# Edits to a minibinder against a Phytophthora ankyrin repeat-containing domain

Target domain: MKSNMPILSSVQVVASHYLPDGGVPHILHVINDFLDDFSVDCTIVDGYKRTHSLRFVQYIAAREDPQEMNVFYRRWLFNATAEQAAAQGDVMALQWLMENYFPQEFTTKAVLAAAANGHLQVLKWLYEEHYDRGYWGYIELRDALLNGHTEVVKWLREHVVPRKECMDEVVNAAAAAGSLEIVKWLRNEHKATFLGTLTTAMHNSQWEVAN

Starting 76-residue minibinder: PYFDRADFMEFMMDQLLGVVNRNSDNGDDDEEYEERLRLLREEGADAARRAGILSDEEFLDWLDREYRDVMRRLGR

Predicted complex (target, then binder):
Amino acid sequence: MKSNMPILSSVQVVASHYLPDGGVPHILHVINDFLDDFSVDCTIVDGYKRTHSLRFVQYIAAREDPQEMNVFYRRWLFNATAEQAAAQGDVMALQWLMENYFPQEFTTKAVLAAAANGHLQVLKWLYEEHYDRGYWGYIELRDALLNGHTEVVKWLREHVVPRKECMDEVVNAAAAAGSLEIVKWLRNEHKATFLGTLTTAMHNSQWEVAN
Amino acid sequence: PYFDRADFMEFMMDQLLGVVNRNSDNGDDDEEYEERLRLLREEGADAARRAGILSDEEFLDWLDREYRDVMRRLGR
């Protein structure tokens, strides 16, 4: 029922400025009906990509019926939108997504997107408030290194060790960025993590540090 | 509206990696791990059917291959 859709705050602000007599409610419904038609078939992902507006995302989300929606698809809507919010450095949108839209859901790419785009405030917020809902130790350090996000690199070095399966890729990125200190740090972490496989490394002459 | 094939397959891989990596991080026992994998398969199969992307047989074959690839890359 289109008539039950929430009215955007921006529409209310504009209308109240120009229509002070309280003739606002039926005009707001006309404007709101137009916005409903404009946004037909728009998902929260599409809405965020088009506008970067938390209010528009909230408008679209209010139209959803989570009880009838496939759970895997809803997880995708959440994750795709959270990734975009993190990529934009939009802590407020990310916070609403994680605390209101889908409070139990895990983010797969928000950490990576924030690191790749240099948004340290998003990383700190996720680390401090929702550590268990982020995927840490993936290739976020690689992307921060390759994209030159020096403060993110410094922070990640202090808080997150790349997982062993990601280590070679991150080491290669640090070398490409000319960050010898980070290359040495990562090889020390790698050696400590894989000491149980040292026999294989010695046997294959992988004992030498890549010089 | 539902996701296209490319979005579905990418997200399914993201979710699979999340289950595998959280098991390593949390030290889940085998029963909890297998339950999370089972739920992921059921939910993914339902989503693929609704979107018209893959039949159940195609989905399970594809997912089994990807799971084996993931575990091989992790040195299981």

The site centred on the target's helical residues Phe72, Tyr73, Arg75 and Trp76, with loop residues including Asn70, Lys109, Tyr135 and Arg163. The binder met it mainly through its N-terminal loop and first two helices. All structures and binding outcomes here were computed, not measured.

Each variant was compared with the parent, the best design up to that point. Residues are the binder's unless assigned to the target.

## Phenylalanine 3 to proline and phenylalanine 8 to tyrosine

The binder with Pro3 and Tyr8 was predicted to bind far less avidly than the parent and could not be placed reliably. Loop residue Phe3 had packed against target Phe72, Tyr73 and Trp76, and first-helix Phe8 against target Phe72. Either the lost ring or the added hydroxyl might have disturbed this cluster.

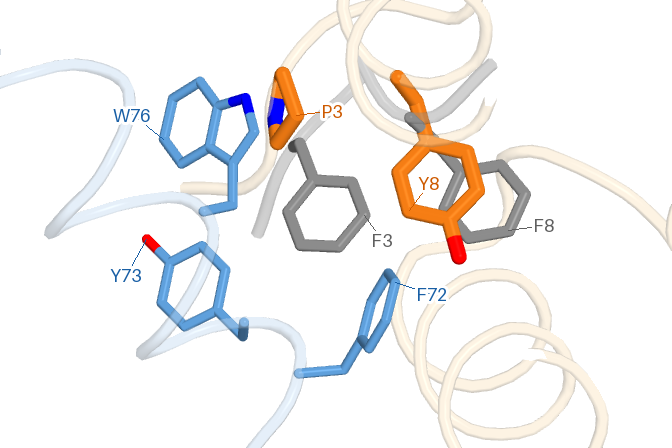
Phenylalanine 3 to proline and phenylalanine 8 to tyrosine (old side chains gray, new orange) beside target Phe72, Tyr73 and Trp76 (blue). Only one of the repeated predictions is pictured each time, with dashes for its possible hydrogen bonds; the text counts only contacts that most of the models share.

## Glycine 18 to leucine

Predicted binding with Leu18 was stronger. Glycine had made no lasting contact from this first-helix position, whereas leucine packed against target Phe106, plausibly burying more nonpolar surface while stabilizing the helix. This variant became the parent.

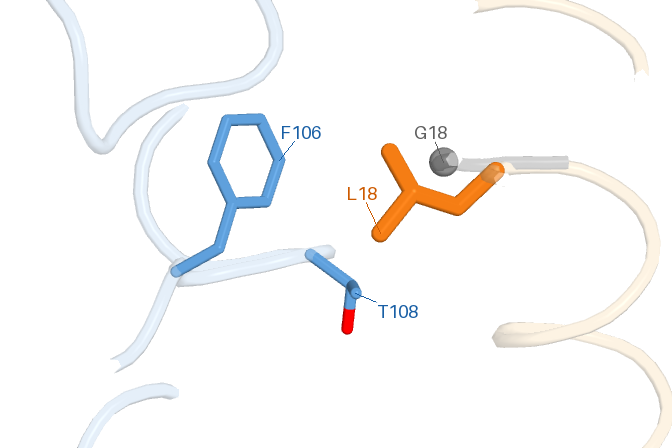
Glycine 18 to leucine, with target Phe106 and Thr108.

## Methionine 12 to isoleucine and aspartate 14 to glutamate

These first-helix edits were likely a wash and were not kept. Ile12 touched target Phe72 as methionine had. Glu14 preserved the salt bridge to target Lys109 and added a hydrogen bond to target Thr108, without evident net benefit.

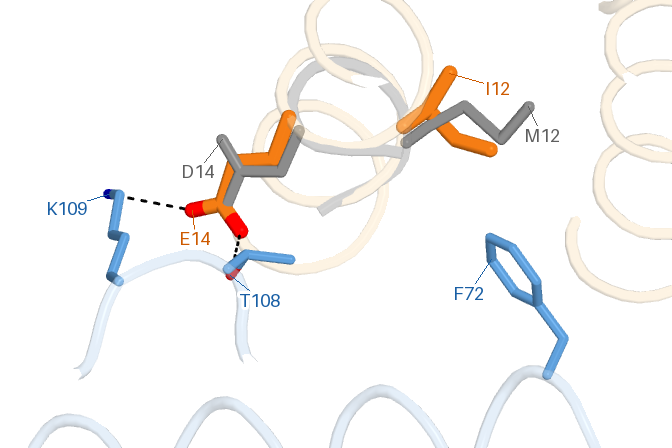
Methionine 12 to isoleucine and aspartate 14 to glutamate, with target Phe72, Thr108 and Lys109.

## Glutamate 43 to asparagine

The binder with Asn43 was expected to bind much less avidly, and its placement was uncertain. On the second helix, Glu43 had lain against target Val71 and Phe72 and formed a salt bridge with target Arg75. Shorter, neutral asparagine could not supply that charge pair, a probable cause.

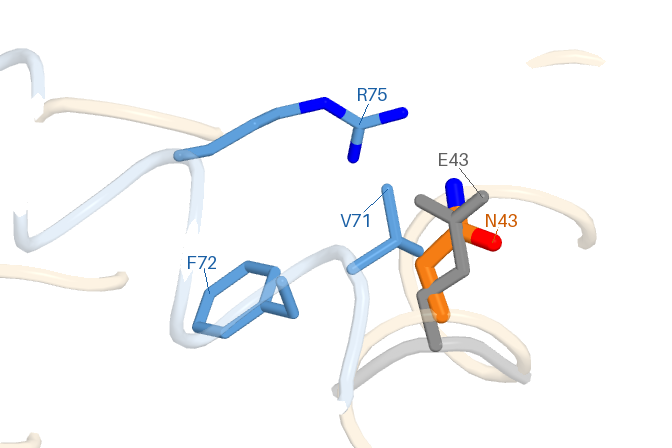
Glutamate 43 to asparagine, overlaid on the parent's pose, with target Val71, Phe72 and Arg75.

## Phenylalanine 3 to isoleucine

Computed binding with Ile3 was far weaker. Isoleucine still met target Tyr73 and Trp76 but missed target Phe72; the binder shifted, and Glu43 lost its salt bridge. Hydrophobicity alone seemed insufficient without the ring's reach and shape.

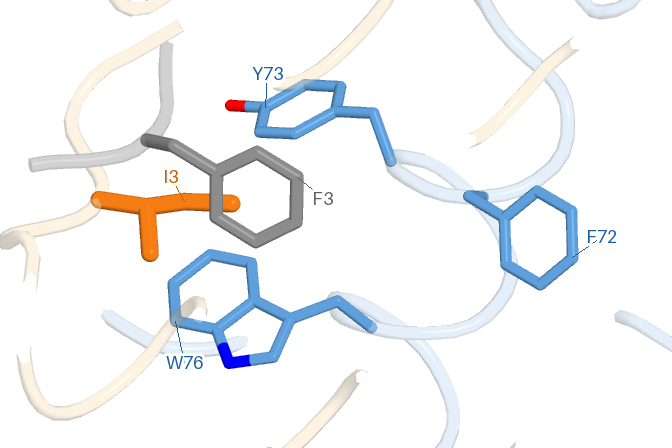
Phenylalanine 3 to isoleucine, with target Phe72, Tyr73 and Trp76.

## Phenylalanine 11 to histidine

This first-helix edit likely made little difference and was not retained. Like phenylalanine, histidine packed against target Phe72, Arg75 and Trp76. It lost target Asn79 but hydrogen-bonded to the backbone of target Phe72 and Trp76, perhaps compensating for its smaller ring.

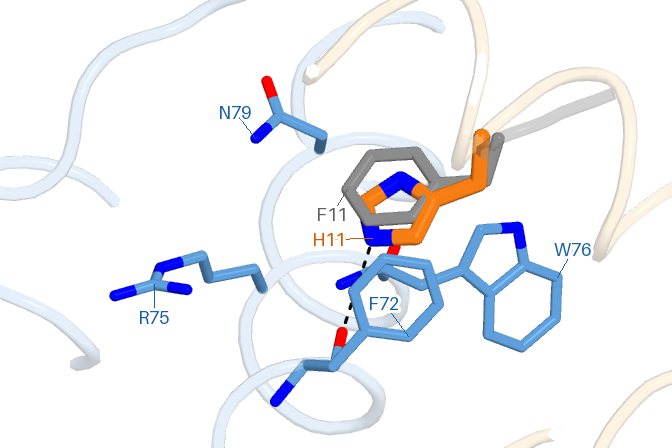
Phenylalanine 11 to histidine, with target Phe72, Arg75, Trp76 and Asn79.

## Phenylalanine 11 to isoleucine and arginine 50 to serine

The binder with Ile11 and Ser50 was predicted to bind far less avidly, and no dependable arrangement emerged. Branched isoleucine may have fitted poorly where flat rings had served. However, second-helix Arg50 had rested on target Asn70, so shortening it could also have contributed.

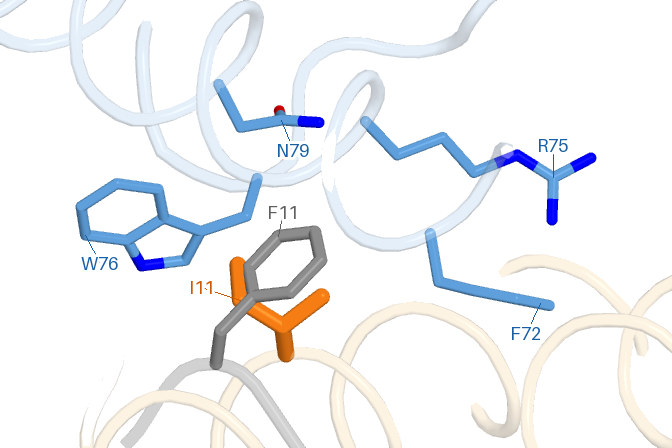
Phenylalanine 11 to isoleucine, with target Phe72, Arg75, Trp76 and Asn79.

## Alanine 47 to valine

Modelled binding with Val47 was weaker. Valine kept alanine's contact with target Phe72 and also reached target Asn70, but Pro1 lost its backbone hydrogen bond to target Tyr73. The extra bulk on the second helix may have nudged the binder out of position.

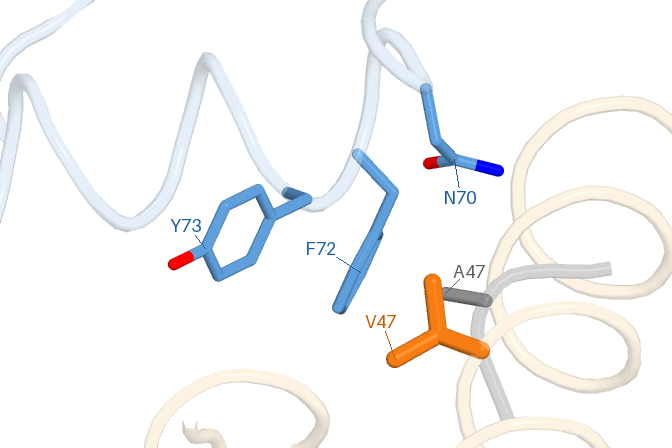
Alanine 47 to valine, with target Asn70, Phe72 and Tyr73.

## Phenylalanine 3 to tyrosine and asparagine 21 to histidine

This pair was likely a large setback. Tyr3 and Phe8 both lost touch with target Phe72, and the Glu43 salt bridge disappeared. First-helix His21 packed against target Tyr135 and Arg163 but lacked asparagine's hydrogen bond to that tyrosine. Either edit could have been responsible.

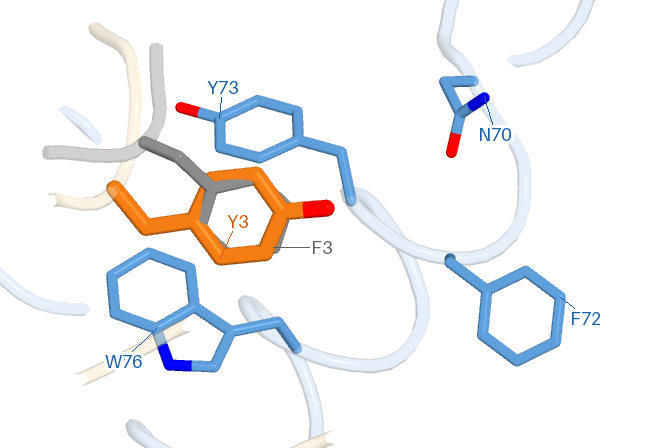
Phenylalanine 3 to tyrosine, with target Asn70, Phe72, Tyr73 and Trp76.

## Phenylalanine 3 to tryptophan and phenylalanine 8 to tryptophan

The binder with both tryptophans was expected to bind much less avidly. Trp3 retained phenylalanine's aromatic partners, but Trp8 no longer held target Phe72, and Pro1 lost its backbone hydrogen bond. Together, the larger rings may have overfilled the space.

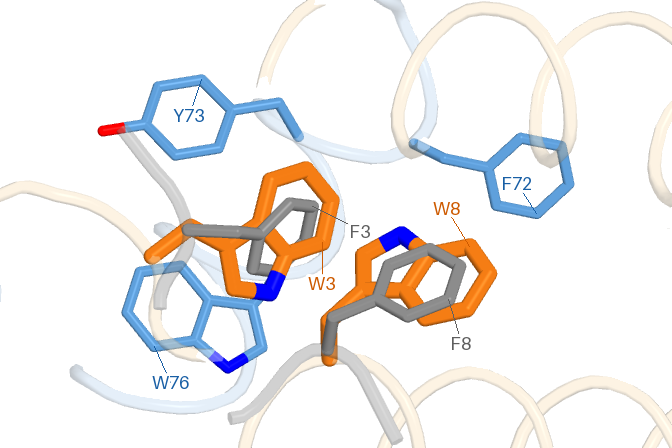
Phenylalanines 3 and 8 to tryptophan, with target Phe72, Tyr73 and Trp76.

## Aspartate 7 to arginine and leucine 74 to phenylalanine

Predicted binding after these edits was far weaker. First-helix Arg7 traded aspartate's packing on target Trp76 for a salt bridge with target Glu83, while third-helix Phe74 lost leucine's contact with target Glu165. Phe3 also parted from target Phe72. The new charge pair apparently could not offset these losses.

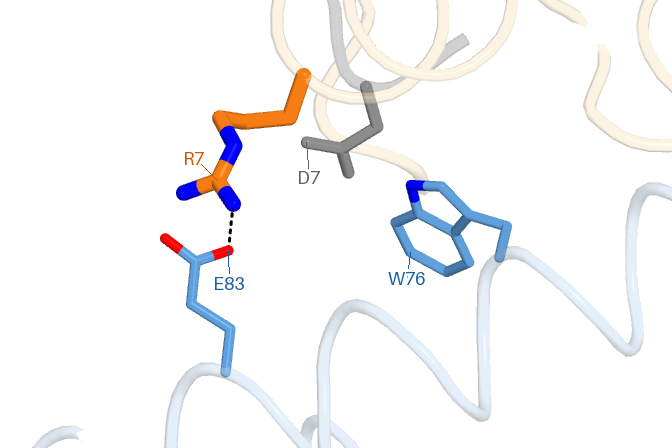
Aspartate 7 to arginine, with target Trp76 and Glu83.

## Phenylalanine 3 to tyrosine and phenylalanine 8 to glutamate

These edits were likely a severe setback, leaving the binder without a well-defined position. Both put polar groups where phenylalanines had packed against target Phe72. Burying glutamate's charge would be costly, although its effect was not separated from tyrosine's.

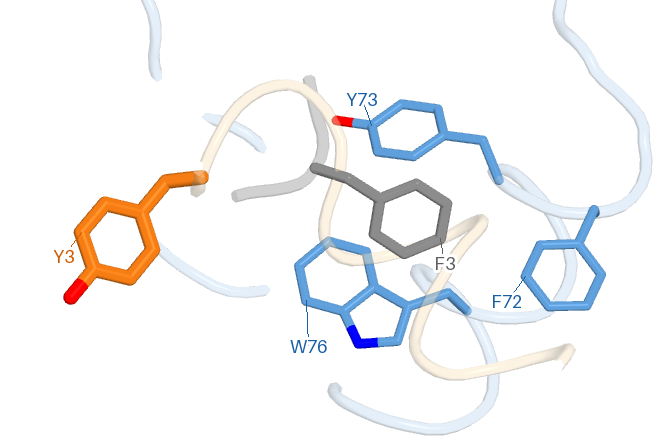
Phenylalanine 3 to tyrosine, overlaid on the parent's pose, with target Phe72, Tyr73 and Trp76.

## Aspartate 7 to tyrosine

The binder with Tyr7 was predicted to bind far less avidly. Tyrosine only grazed target Trp76, against which aspartate had packed. As in the Arg7 variant, Phe3 lost target Phe72 and Pro1 lost its backbone hydrogen bond, suggesting that large residues here unsettled the N-terminal loop.

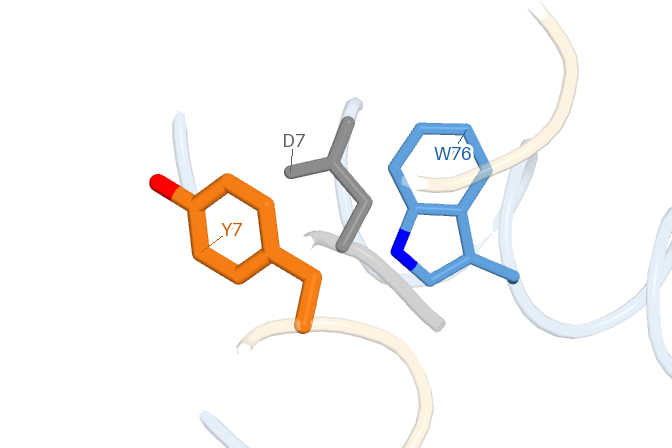
Aspartate 7 to tyrosine, with target Trp76.

## Proline 1 to methionine and glycine 44 to alanine

Computed binding with Met1 and Ala44 was stronger. Met1 packed against target Tyr73, giving up proline's backbone hydrogen bond to it and contacts with target Asp41 and Thr43; Tyr2 took these over. Second-helix Ala44 packed against target Phe72, which glycine had scarcely reached. Either change could explain the gain, and both joined Leu18 in the new parent.

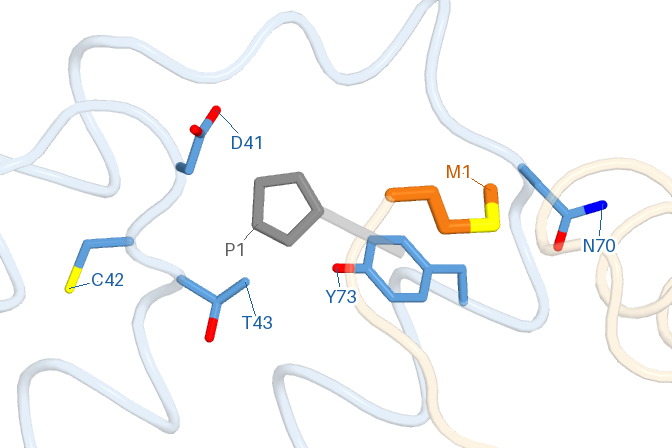
Proline 1 to methionine, with target Asp41, Cys42, Thr43, Asn70 and Tyr73.

## Glutamine 15 to aspartate and arginine 50 to glutamate

This pair was likely a major setback. Both original residues made only marginal contact in the parent. First-helix Asp15 formed a salt bridge with target Arg75 but approached target Glu105, probably incurring repulsion. Glu50 merely brushed target Asn70, and Asp46 lost its hydrogen bond to that residue.

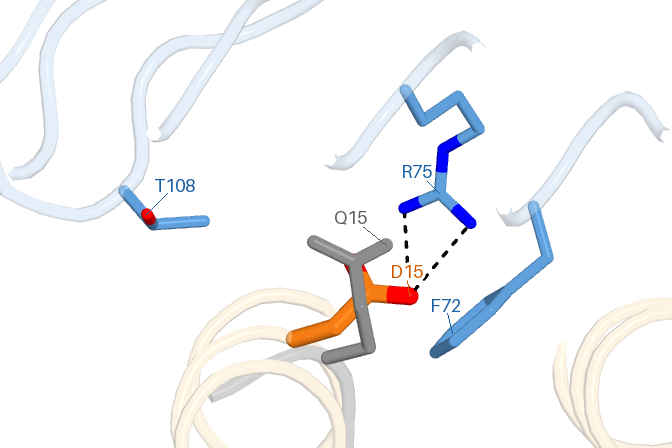
Glutamine 15 to aspartate, with target Phe72, Arg75 and Thr108.

## Tyrosine 2 to phenylalanine

The binder with Phe2 was expected to bind less avidly. This loop residue still packed against target Asp41 and Thr43 and kept its backbone hydrogen bond to target Tyr73. Removing the hydroxyl eliminated the hydrogen bond to target Asp41, the likely reason for the decline.

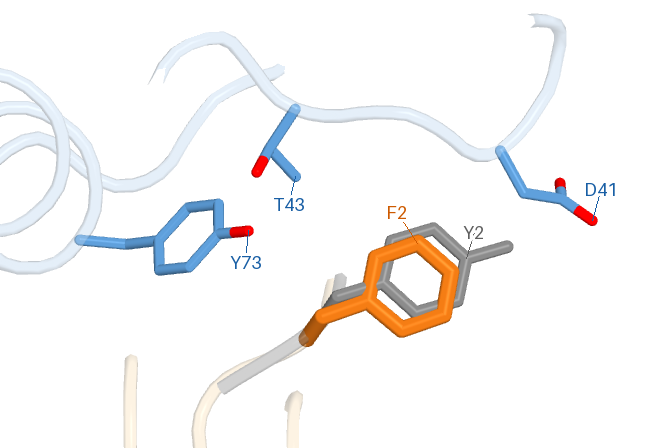
Tyrosine 2 to phenylalanine, with target Asp41, Thr43 and Tyr73.

## Final design and target preferences

The best design carried glycine 18 to leucine, proline 1 to methionine and glycine 44 to alanine. Its interface was confidently modelled, and its predicted binding far exceeded the starting design's.

Final sequence: MYFDRADFMEFMMDQLLLVVNRNSDNGDDDEEYEERLRLLREEAADAARRAGILSDEEFLDWLDREYRDVMRRLGR

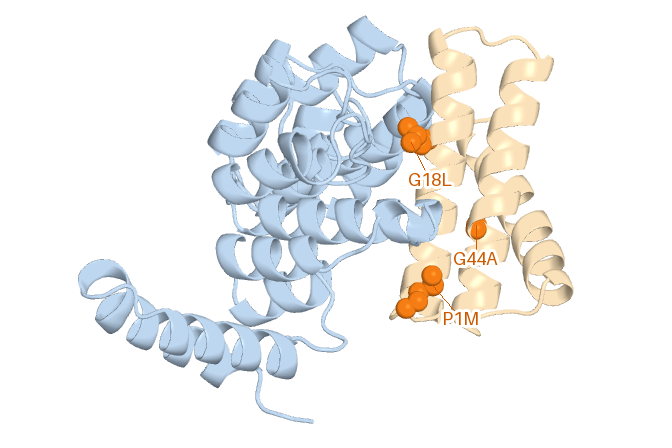
The final complex, with the target pale blue, the binder pale orange and side chains differing from the start as orange spheres.

The predictions favored close packing on target Phe72, Tyr73 and Trp76: phenylalanine at position 3, probably also at 8, and a flat ring, phenylalanine or histidine, at 11. Alanine suited positions 44 and 47, though Ala44 was tested only with Met1. Leucine at 18 extended the interface to target Phe106.

Around this core, the predictions favored Glu43 opposite target Arg75 and the Tyr2 hydroxyl opposite target Asp41, while either acidic residue at 14 paired with target Lys109. They argued against replacing Phe3, neutralizing Glu43, enlarging Asp7 or Ala47, and accepting new salt bridges at the expense of existing contacts.